Sequence edits in a minibinder against an Akkermansia class-I glutamine amidotransferase

Target sequence: MSQPNVWIIDHRDSFTWNLAELVRMTGMAVPRVVSNESPELEQAVQAGEKLILSPGPGTVEDACHRATFRLLDRLPRFTPVLGVCLGHQILGVRFGARLEHLSRPLHGAREVICRTEQCPLLEGLPEQFPAALYHSWRLAAFPWPAELIVTARDSGKNVQAIRHRHLPLYGIQFHPESILTPDGEALLRNFLSLPAGSREKRRIK

Starting binder, 81 residues: MRKNLEFPGRRRLFRLVMRIVRDKGGKPSKEEKEKIEELLRESREEVKEVLRTTKDEFDRRHAKDVLDFMKNVDKYVLGKN

Co-folded model of the target and the binder:
Amino acid sequence: MSQPNVWIIDHRDSFTWNLAELVRMTGMAVPRVVSNESPELEQAVQAGEKLILSPGPGTVEDACHRATFRLLDRLPRFTPVLGVCLGHQILGVRFGARLEHLSRPLHGAREVICRTEQCPLLEGLPEQFPAALYHSWRLAAFPWPAELIVTARDSGKNVQAIRHRHLPLYGIQFHPESILTPDGEALLRNFLSLPAGSREKRRIK
Amino acid sequence: MRKNLEFPGRRRLFRLVMRIVRDKGGKPSKEEKEKIEELLRESREEVKEVLRTTKDEFDRRHAKDVLDFMKNVDKYVLGKN
């Protein structure tokens, strides 16, 4: 039985390929790395296959990230998506969270992430776990949009993980593909274990 | 038409290192350090050759990504500065 695909939307990040290798280590999916403007994405959208939105440079409002926002607008409703760092921020902003700049940027910091709400993505992980942070922006904790649930925070109460209230959309500010995030493989296994997107949605004329 | 380069040494290095991180807090045994050093040498040669010869931007970025990962292994797993 062949493994399902997972599509990694590359935002020109130096760590995208580590993320792909971490997926390969799970043995649960074949990672397909493509740009956010790749014509191959039409196939991924039609199939309702899982997506991972990679980290990337700059801010979510940069023109080069607009294609990822358009992609999110046209996915079948139950397509599972995991946003990592920049990808997490894109998801957050798409559903009404605000972006804020850090007064002290984080460049390879190991921080403690504390779970705050039940979340399939975090199932089986410790209540507190170390993770790598590489960001200058974050989702503001307030005001918070009704459609999103904060599922983890750091010790300073900053948002570190989110899920959509109704759709299988997940975001993490930290990097699961880092040697500083020992539970990163388990997190990816949880994501890859989610039910596939509804293929019945593709049969609607 | 482009295809992804294979970096066999890098893939083995990544899997070994990430298992050590997952299971042992990033603290390799003596034998694991020796294997990591071997795979780092192999991976460096693979990366250097790609960076010297390729004209494909996708391949060049992939090789740079591998180089950055190897630097992190040196720093955080082998304790080198």

The site on this Akkermansia class-I glutamine amidotransferase centres on a helix bearing Trp17, Asn18, Glu21, Leu22, Arg24 and Met25. On one side, a loop presents the nonpolar Ile179, Leu180 and Pro182, with Glu185 close by. On the other lie the polar Asp10, Arg12, Asp13 and Ser14. The binder meets this surface mainly through its first and third helices.

All structures and binding effects described here are computed, and none is measured. Each mutant is compared with the template, meaning the best design so far, and every edit is in the binder.

1. Phe69Val comes out ahead in the prediction and becomes the template. In the third helix, Phe69 only grazes target Asn18 and Ile179, whereas the smaller valine rests against target Phe15. The binder also shifts: its Arg15 gains a salt bridge to target Glu21, while its Val21 leaves target Ile179. The benefit may come from this repositioning as much as from the valine's own contact.

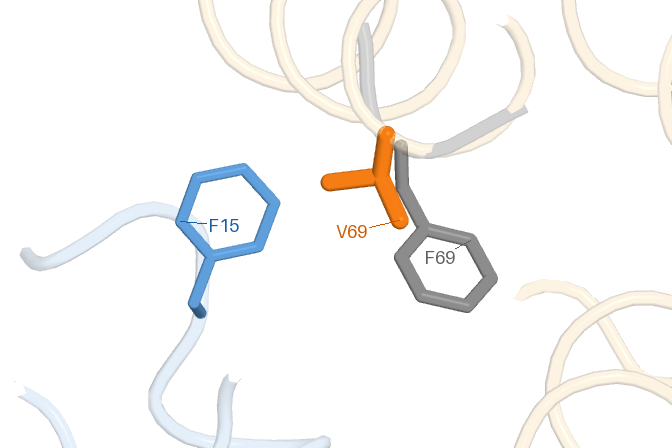
Phe69Val near target Phe15, with the old binder laid onto the new pose; in the close-ups, old side chains are gray, new ones orange and target residues blue. Only one of the repeated predictions is pictured each time, with dashes for its possible hydrogen bonds; a bond that most other predictions lack is treated as absent in the text.

2. With Arg11His, Arg15Lys and Val69Phe together, the modelled interface improves, and all three edits carry forward. In the first helix, Arg11 pairs with target Glu21 but sits near the like charge of target Arg24. Histidine hydrogen-bonds to Glu21 and lies against Arg24, plausibly easing the repulsion. Lys15 keeps the contact with target Met25 but gives up the bridge to Glu21. The pose moves again, and the restored Phe69 now settles against target Asn18 and Ile179. No edit can be credited alone, although the preference at position 69 appears to depend on its surroundings.

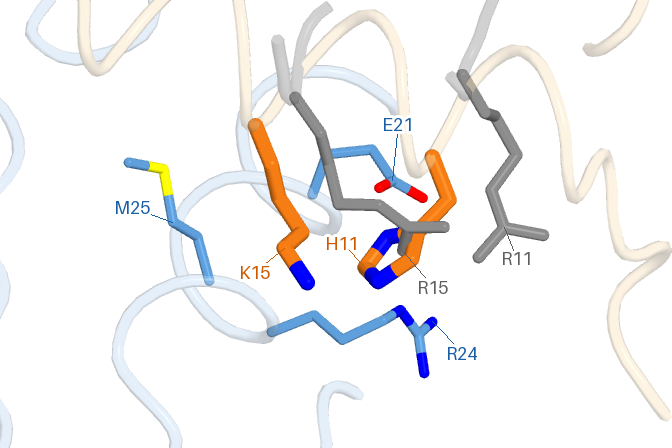
Arg11His and Arg15Lys with target Glu21, Arg24 and Met25.

3. Phe14Ile is predicted to diminish binding sharply, so the template stands. From the first helix, Phe14 spans target Asn18, Glu21, Leu22 and Met25. Isoleucine retains Asn18 and Glu21 but loses the nonpolar Leu22 and Met25, and the binder shifts. The shorter, branched side chain probably cannot cover the surface that the ring does.

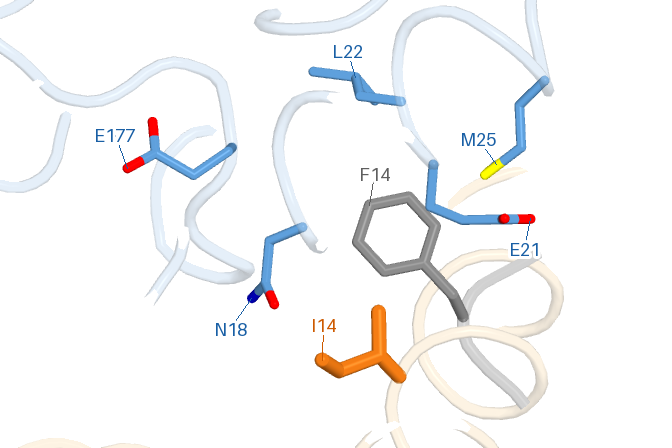
Phe14Ile with target Asn18, Glu21, Leu22, Met25 and Glu177.

4. Arg2Lys leaves the prediction essentially unchanged and is not adopted. Arg2, in the binder's N-terminal loop, makes a backbone hydrogen bond to target Glu40, while lysine has no lasting contact. That peripheral bond seems to contribute little.

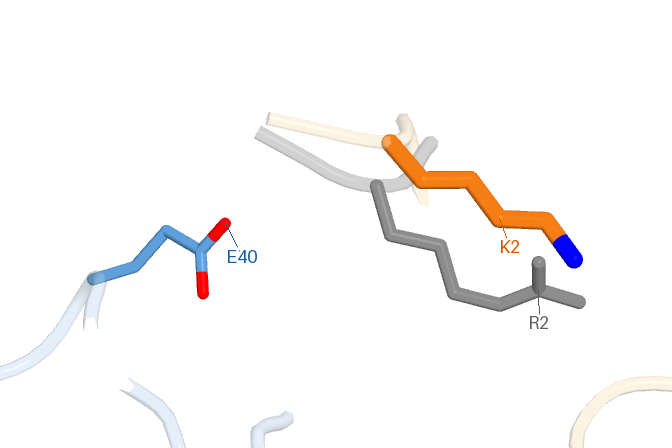
Arg2Lys with target Glu40.

5. Asp65Tyr is predicted to boost binding and joins the template. In the third helix, Asp65 touches target Ser14 and Trp17. Tyrosine keeps both, extends to target Asp13 and hydrogen-bonds to the backbone of target Arg12. A long aromatic side chain with a polar tip likely suits this spot, covering more surface and removing a negative charge near the target's aspartates. Elsewhere, binder Arg10 gains a salt bridge to target Glu21, and binder Arg61 loses one to target Asp10.

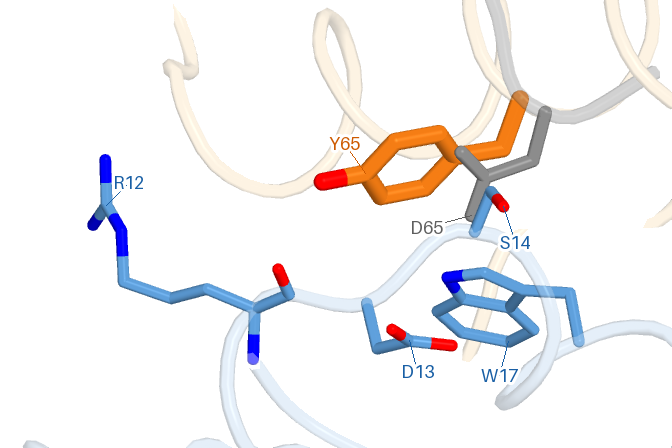
Asp65Tyr with target Arg12, Asp13, Ser14 and Trp17.

6. The mutant combining Asn4Gln, His11Tyr and Phe58Met falls far behind in the prediction and is set aside. Asn4, in the N-terminal loop, touches target Trp17 and hydrogen-bonds to the backbone of target Val33; the longer glutamine merely brushes the strand containing Val33. Tyr11 trades the hydrogen bond to target Glu21 for one to the backbone of target Arg24, and reaches target Met25. In the third helix, Met58 keeps target Trp17 but loses target Ser35. Any of these changes could contribute to the decline.

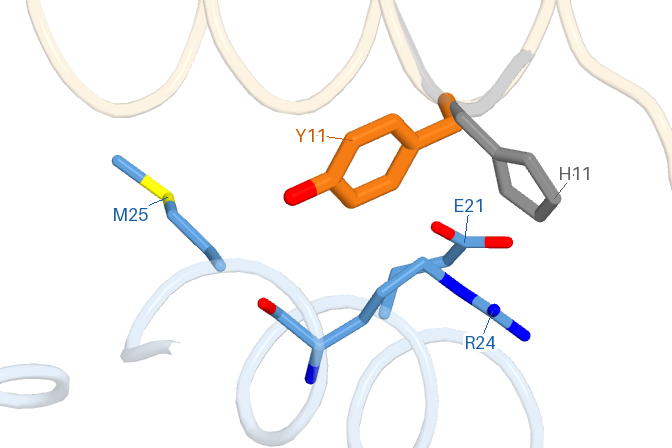
His11Tyr with target Glu21, Arg24 and Met25.

7. Phe14Ile is tried on the template that now carries Tyr65, and the modelled interface deteriorates severely. Isoleucine again fails to reach target Leu22 and Met25. A recovered salt bridge between binder Arg61 and target Asp10 does not compensate, and the edit is rejected. Its cost on both templates suggests a local need for the ring.

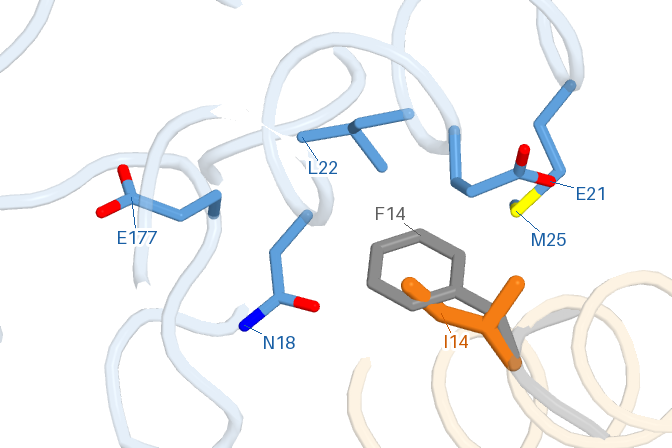
Phe14Ile beside target Asn18, Glu21, Leu22, Met25 and Glu177.

8. Phe14Leu, Val73Glu and Tyr76Gly together come out far behind in the prediction, and none is kept. The mutant cannot be placed reliably on the target, so its contacts are unknown. The edits remove the ring at position 14, introduce a charge where Val73 skims target Ile179, and delete the side chain that meets target Leu180. Glycine also tends to destabilize helices, giving several possible causes that cannot be separated here.

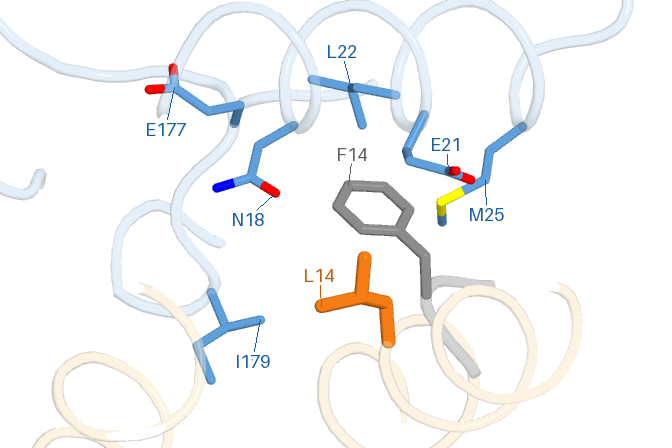
Phe14Leu with target Asn18, Glu21, Leu22, Met25, Glu177 and Ile179.

9. Phe14Leu alone is predicted to diminish binding greatly and is discarded. Leucine touches only target Glu21, losing Asn18, Leu22 and Met25. Binder Phe69 and Val77 also part from target Ile179, although binder Tyr76 now reaches it. As with isoleucine, hydrophobicity seems insufficient without the ring's length and flat face. This edit could account for much of the preceding result.

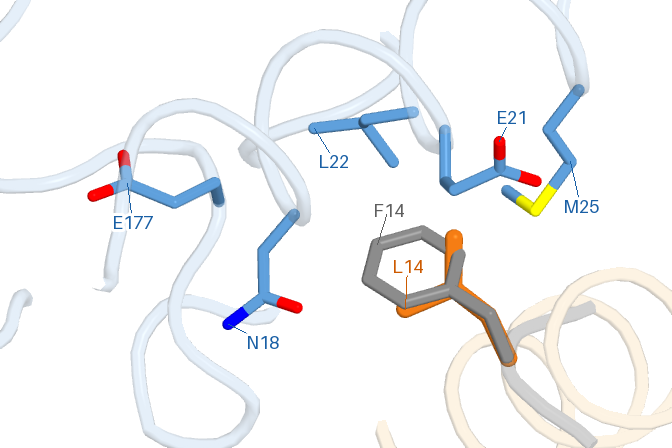
Phe14Leu with target Asn18, Glu21, Leu22, Met25 and Glu177.

10. Under Met18Tyr, Val21Leu and Arg22Leu, all in the first helix, the modelled interface deteriorates, and the template is retained. Met18 links target Met25 with target Ser178 and Ile179; tyrosine keeps Met25 and gains target Leu22 but leaves that loop. Leu21 holds target Ile179 but loses Pro182. The binder's new Leu22 touches both of these, at the price of the salt bridge to target Glu185. The added nonpolar contacts apparently fail to offset the losses, though the share of each edit is unknown.

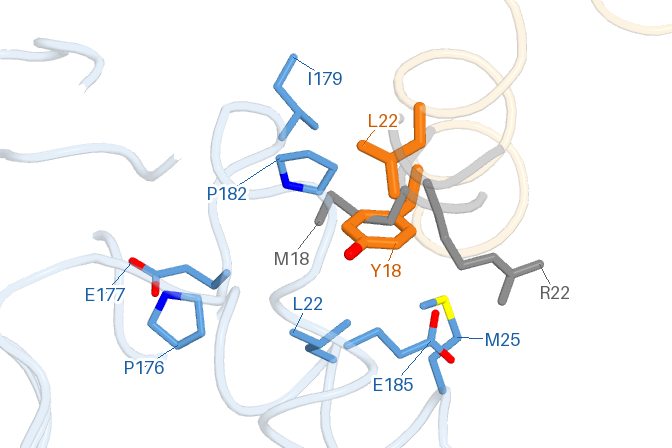
Met18Tyr and Arg22Leu with target Leu22, Met25, Ile179, Pro182 and Glu185.

11. Phe14Leu combined with Val17Asn and Arg61Glu lands far behind in the prediction and is dropped. No dependable binding geometry emerges. Val17Asn puts a polar amide where the first helix meets target Ile179, while Arg61Glu reverses a third-helix charge that lies close to target Arg12. Because Phe14Leu is so costly by itself, the result says little about either companion.

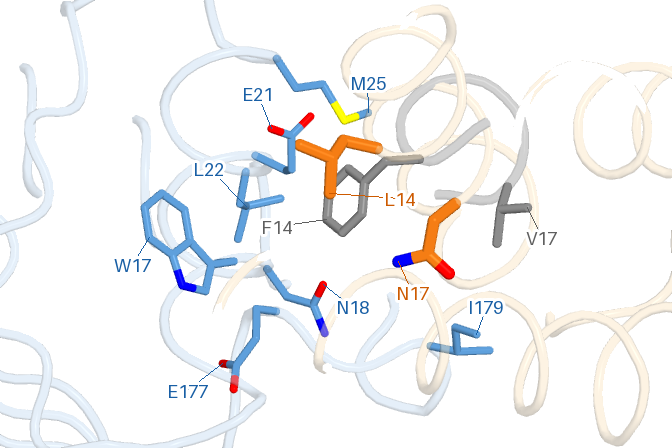
Phe14Leu and Val17Asn, laid onto the earlier design's pose, with target Trp17, Asn18, Glu21, Leu22, Met25 and Ile179.

12. Phe58Tyr is predicted to diminish binding by a large margin and is not retained. Tyrosine preserves the contacts of Phe58 with target Trp17 and Ser35 and adds a hydrogen bond to target Asp10. These contacts do not explain the result. One possibility is that shielding the hydroxyl and the aspartate from water costs more than their bond returns.

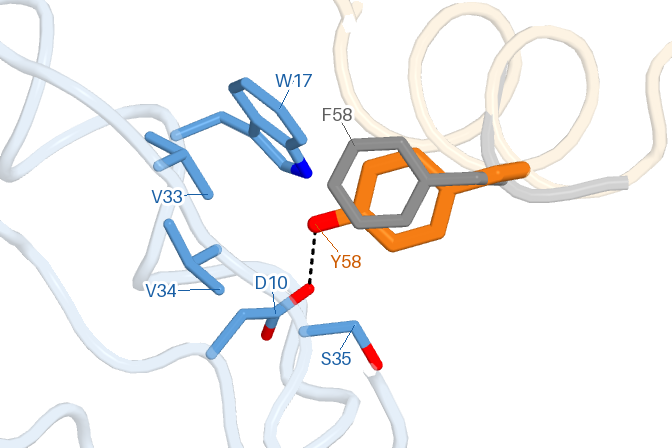
Phe58Tyr with target Asp10, Trp17, Val33, Val34 and Ser35.

13. With Phe14Tyr, the prediction stays about level, and the template keeps phenylalanine. Tyrosine covers target Asn18, Glu21, Leu22 and Met25 as before, and adds a hydrogen bond to the backbone of target Glu177. Set against the isoleucine and leucine mutants, this suggests that the aromatic ring supplies what matters, while the extra bond brings no net gain.

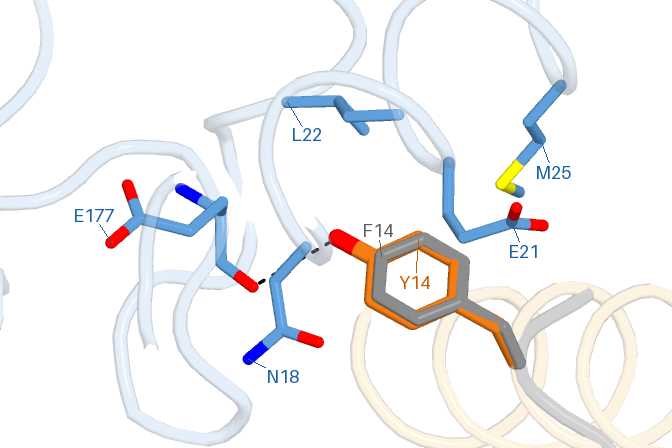
Phe14Tyr with target Asn18, Glu21, Leu22, Met25 and Glu177.

14. Met1Val, Arg10Asp and Phe69Tyr make the modelled interface deteriorate steeply and are not carried forward. Val1 loses the terminal methionine's contacts with target Trp7 and Glu40. In the first helix, Asp10 abandons the arginine's salt bridge to target Glu21. Tyr69 keeps target Ile179 but loses Asn18. The binder shifts, breaking the hydrogen bond from its Asn4 to target Val33 and the salt bridge from its Glu6 to target Arg24. Charge reversal near Glu21 is a plausible cause, but it is not tested alone.

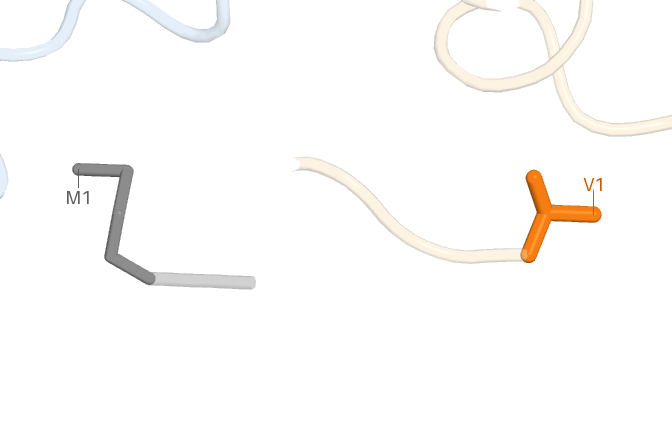
Met1Val, with the old binder laid onto the new pose and no target residue near enough to be drawn.

15. Tyr76Trp makes no appreciable difference in the prediction, so tyrosine stays. Either ring reaches from the third helix to target Leu180, and the larger one finds no new partner. The salt bridge between binder Glu6 and target Arg24 disappears without evident net cost.

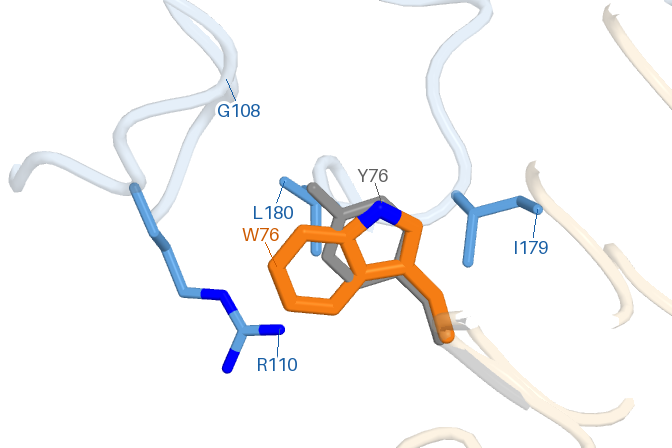
Tyr76Trp with target Gly108, Arg110, Ile179 and Leu180.

16. Met18Trp comes out behind in the prediction and is not adopted. Tryptophan keeps the methionine's contacts with target Met25, Ser178 and Ile179, adds target Leu22, Glu177 and Gly184, and hydrogen-bonds to target Glu185. However, binder Val17, Phe69 and Val77 all lose touch with target Ile179. The bulky ring may gain its contacts by disturbing those of its neighbours, which would fit the loss of the same Val17 contact in the Met18Tyr combination.

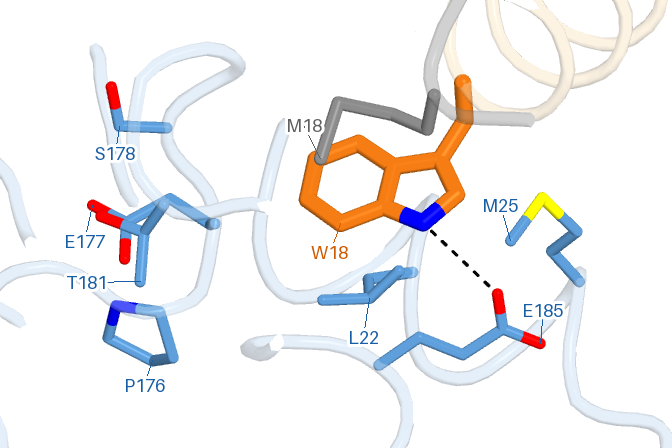
Met18Trp with target Leu22, Met25, Glu177, Ser178 and Glu185.

The best design overall is mutant 5, which differs from the start by Arg11His, Arg15Lys and Asp65Tyr. It comes out far ahead of the starting binder in the prediction, and its interface is modelled with confidence.

Final binder sequence: MRKNLEFPGRHRLFKLVMRIVRDKGGKPSKEEKEKIEELLRESREEVKEVLRTTKDEFDRRHAKYVLDFMKNVDKYVLGKN

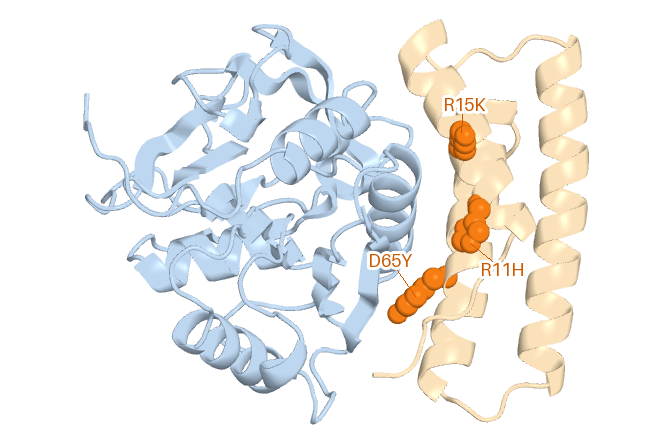
The final complex, with the target in pale blue, the binder in pale orange and side chains that differ from the start as orange spheres.

Against this target, the predictions most clearly favor phenylalanine or tyrosine at binder position 14, spanning the target helix as far as Leu22 and Met25. Around target Trp17, they favor tyrosine over aspartate at binder position 65, and phenylalanine over tyrosine at 58. The target's Ile179 loop appears to suit a group of nonpolar binder side chains: Val17, a flexible Met18, Val21, Phe69 and Val77. Either tyrosine or tryptophan serves at binder position 76, beside target Leu180. The favored design also pairs its Arg10 and His11 with target Glu21, and its Arg22 with target Glu185, although these residues are varied only in combinations.

The predictions argue against leucine or isoleucine at binder position 14, tryptophan at 18 and, less certainly, a negative charge at 10. An added hydrogen bond is not sufficient reason for an edit: the modelled interface depends on whether the new side chain fits its surroundings and lets its neighbours keep their contacts.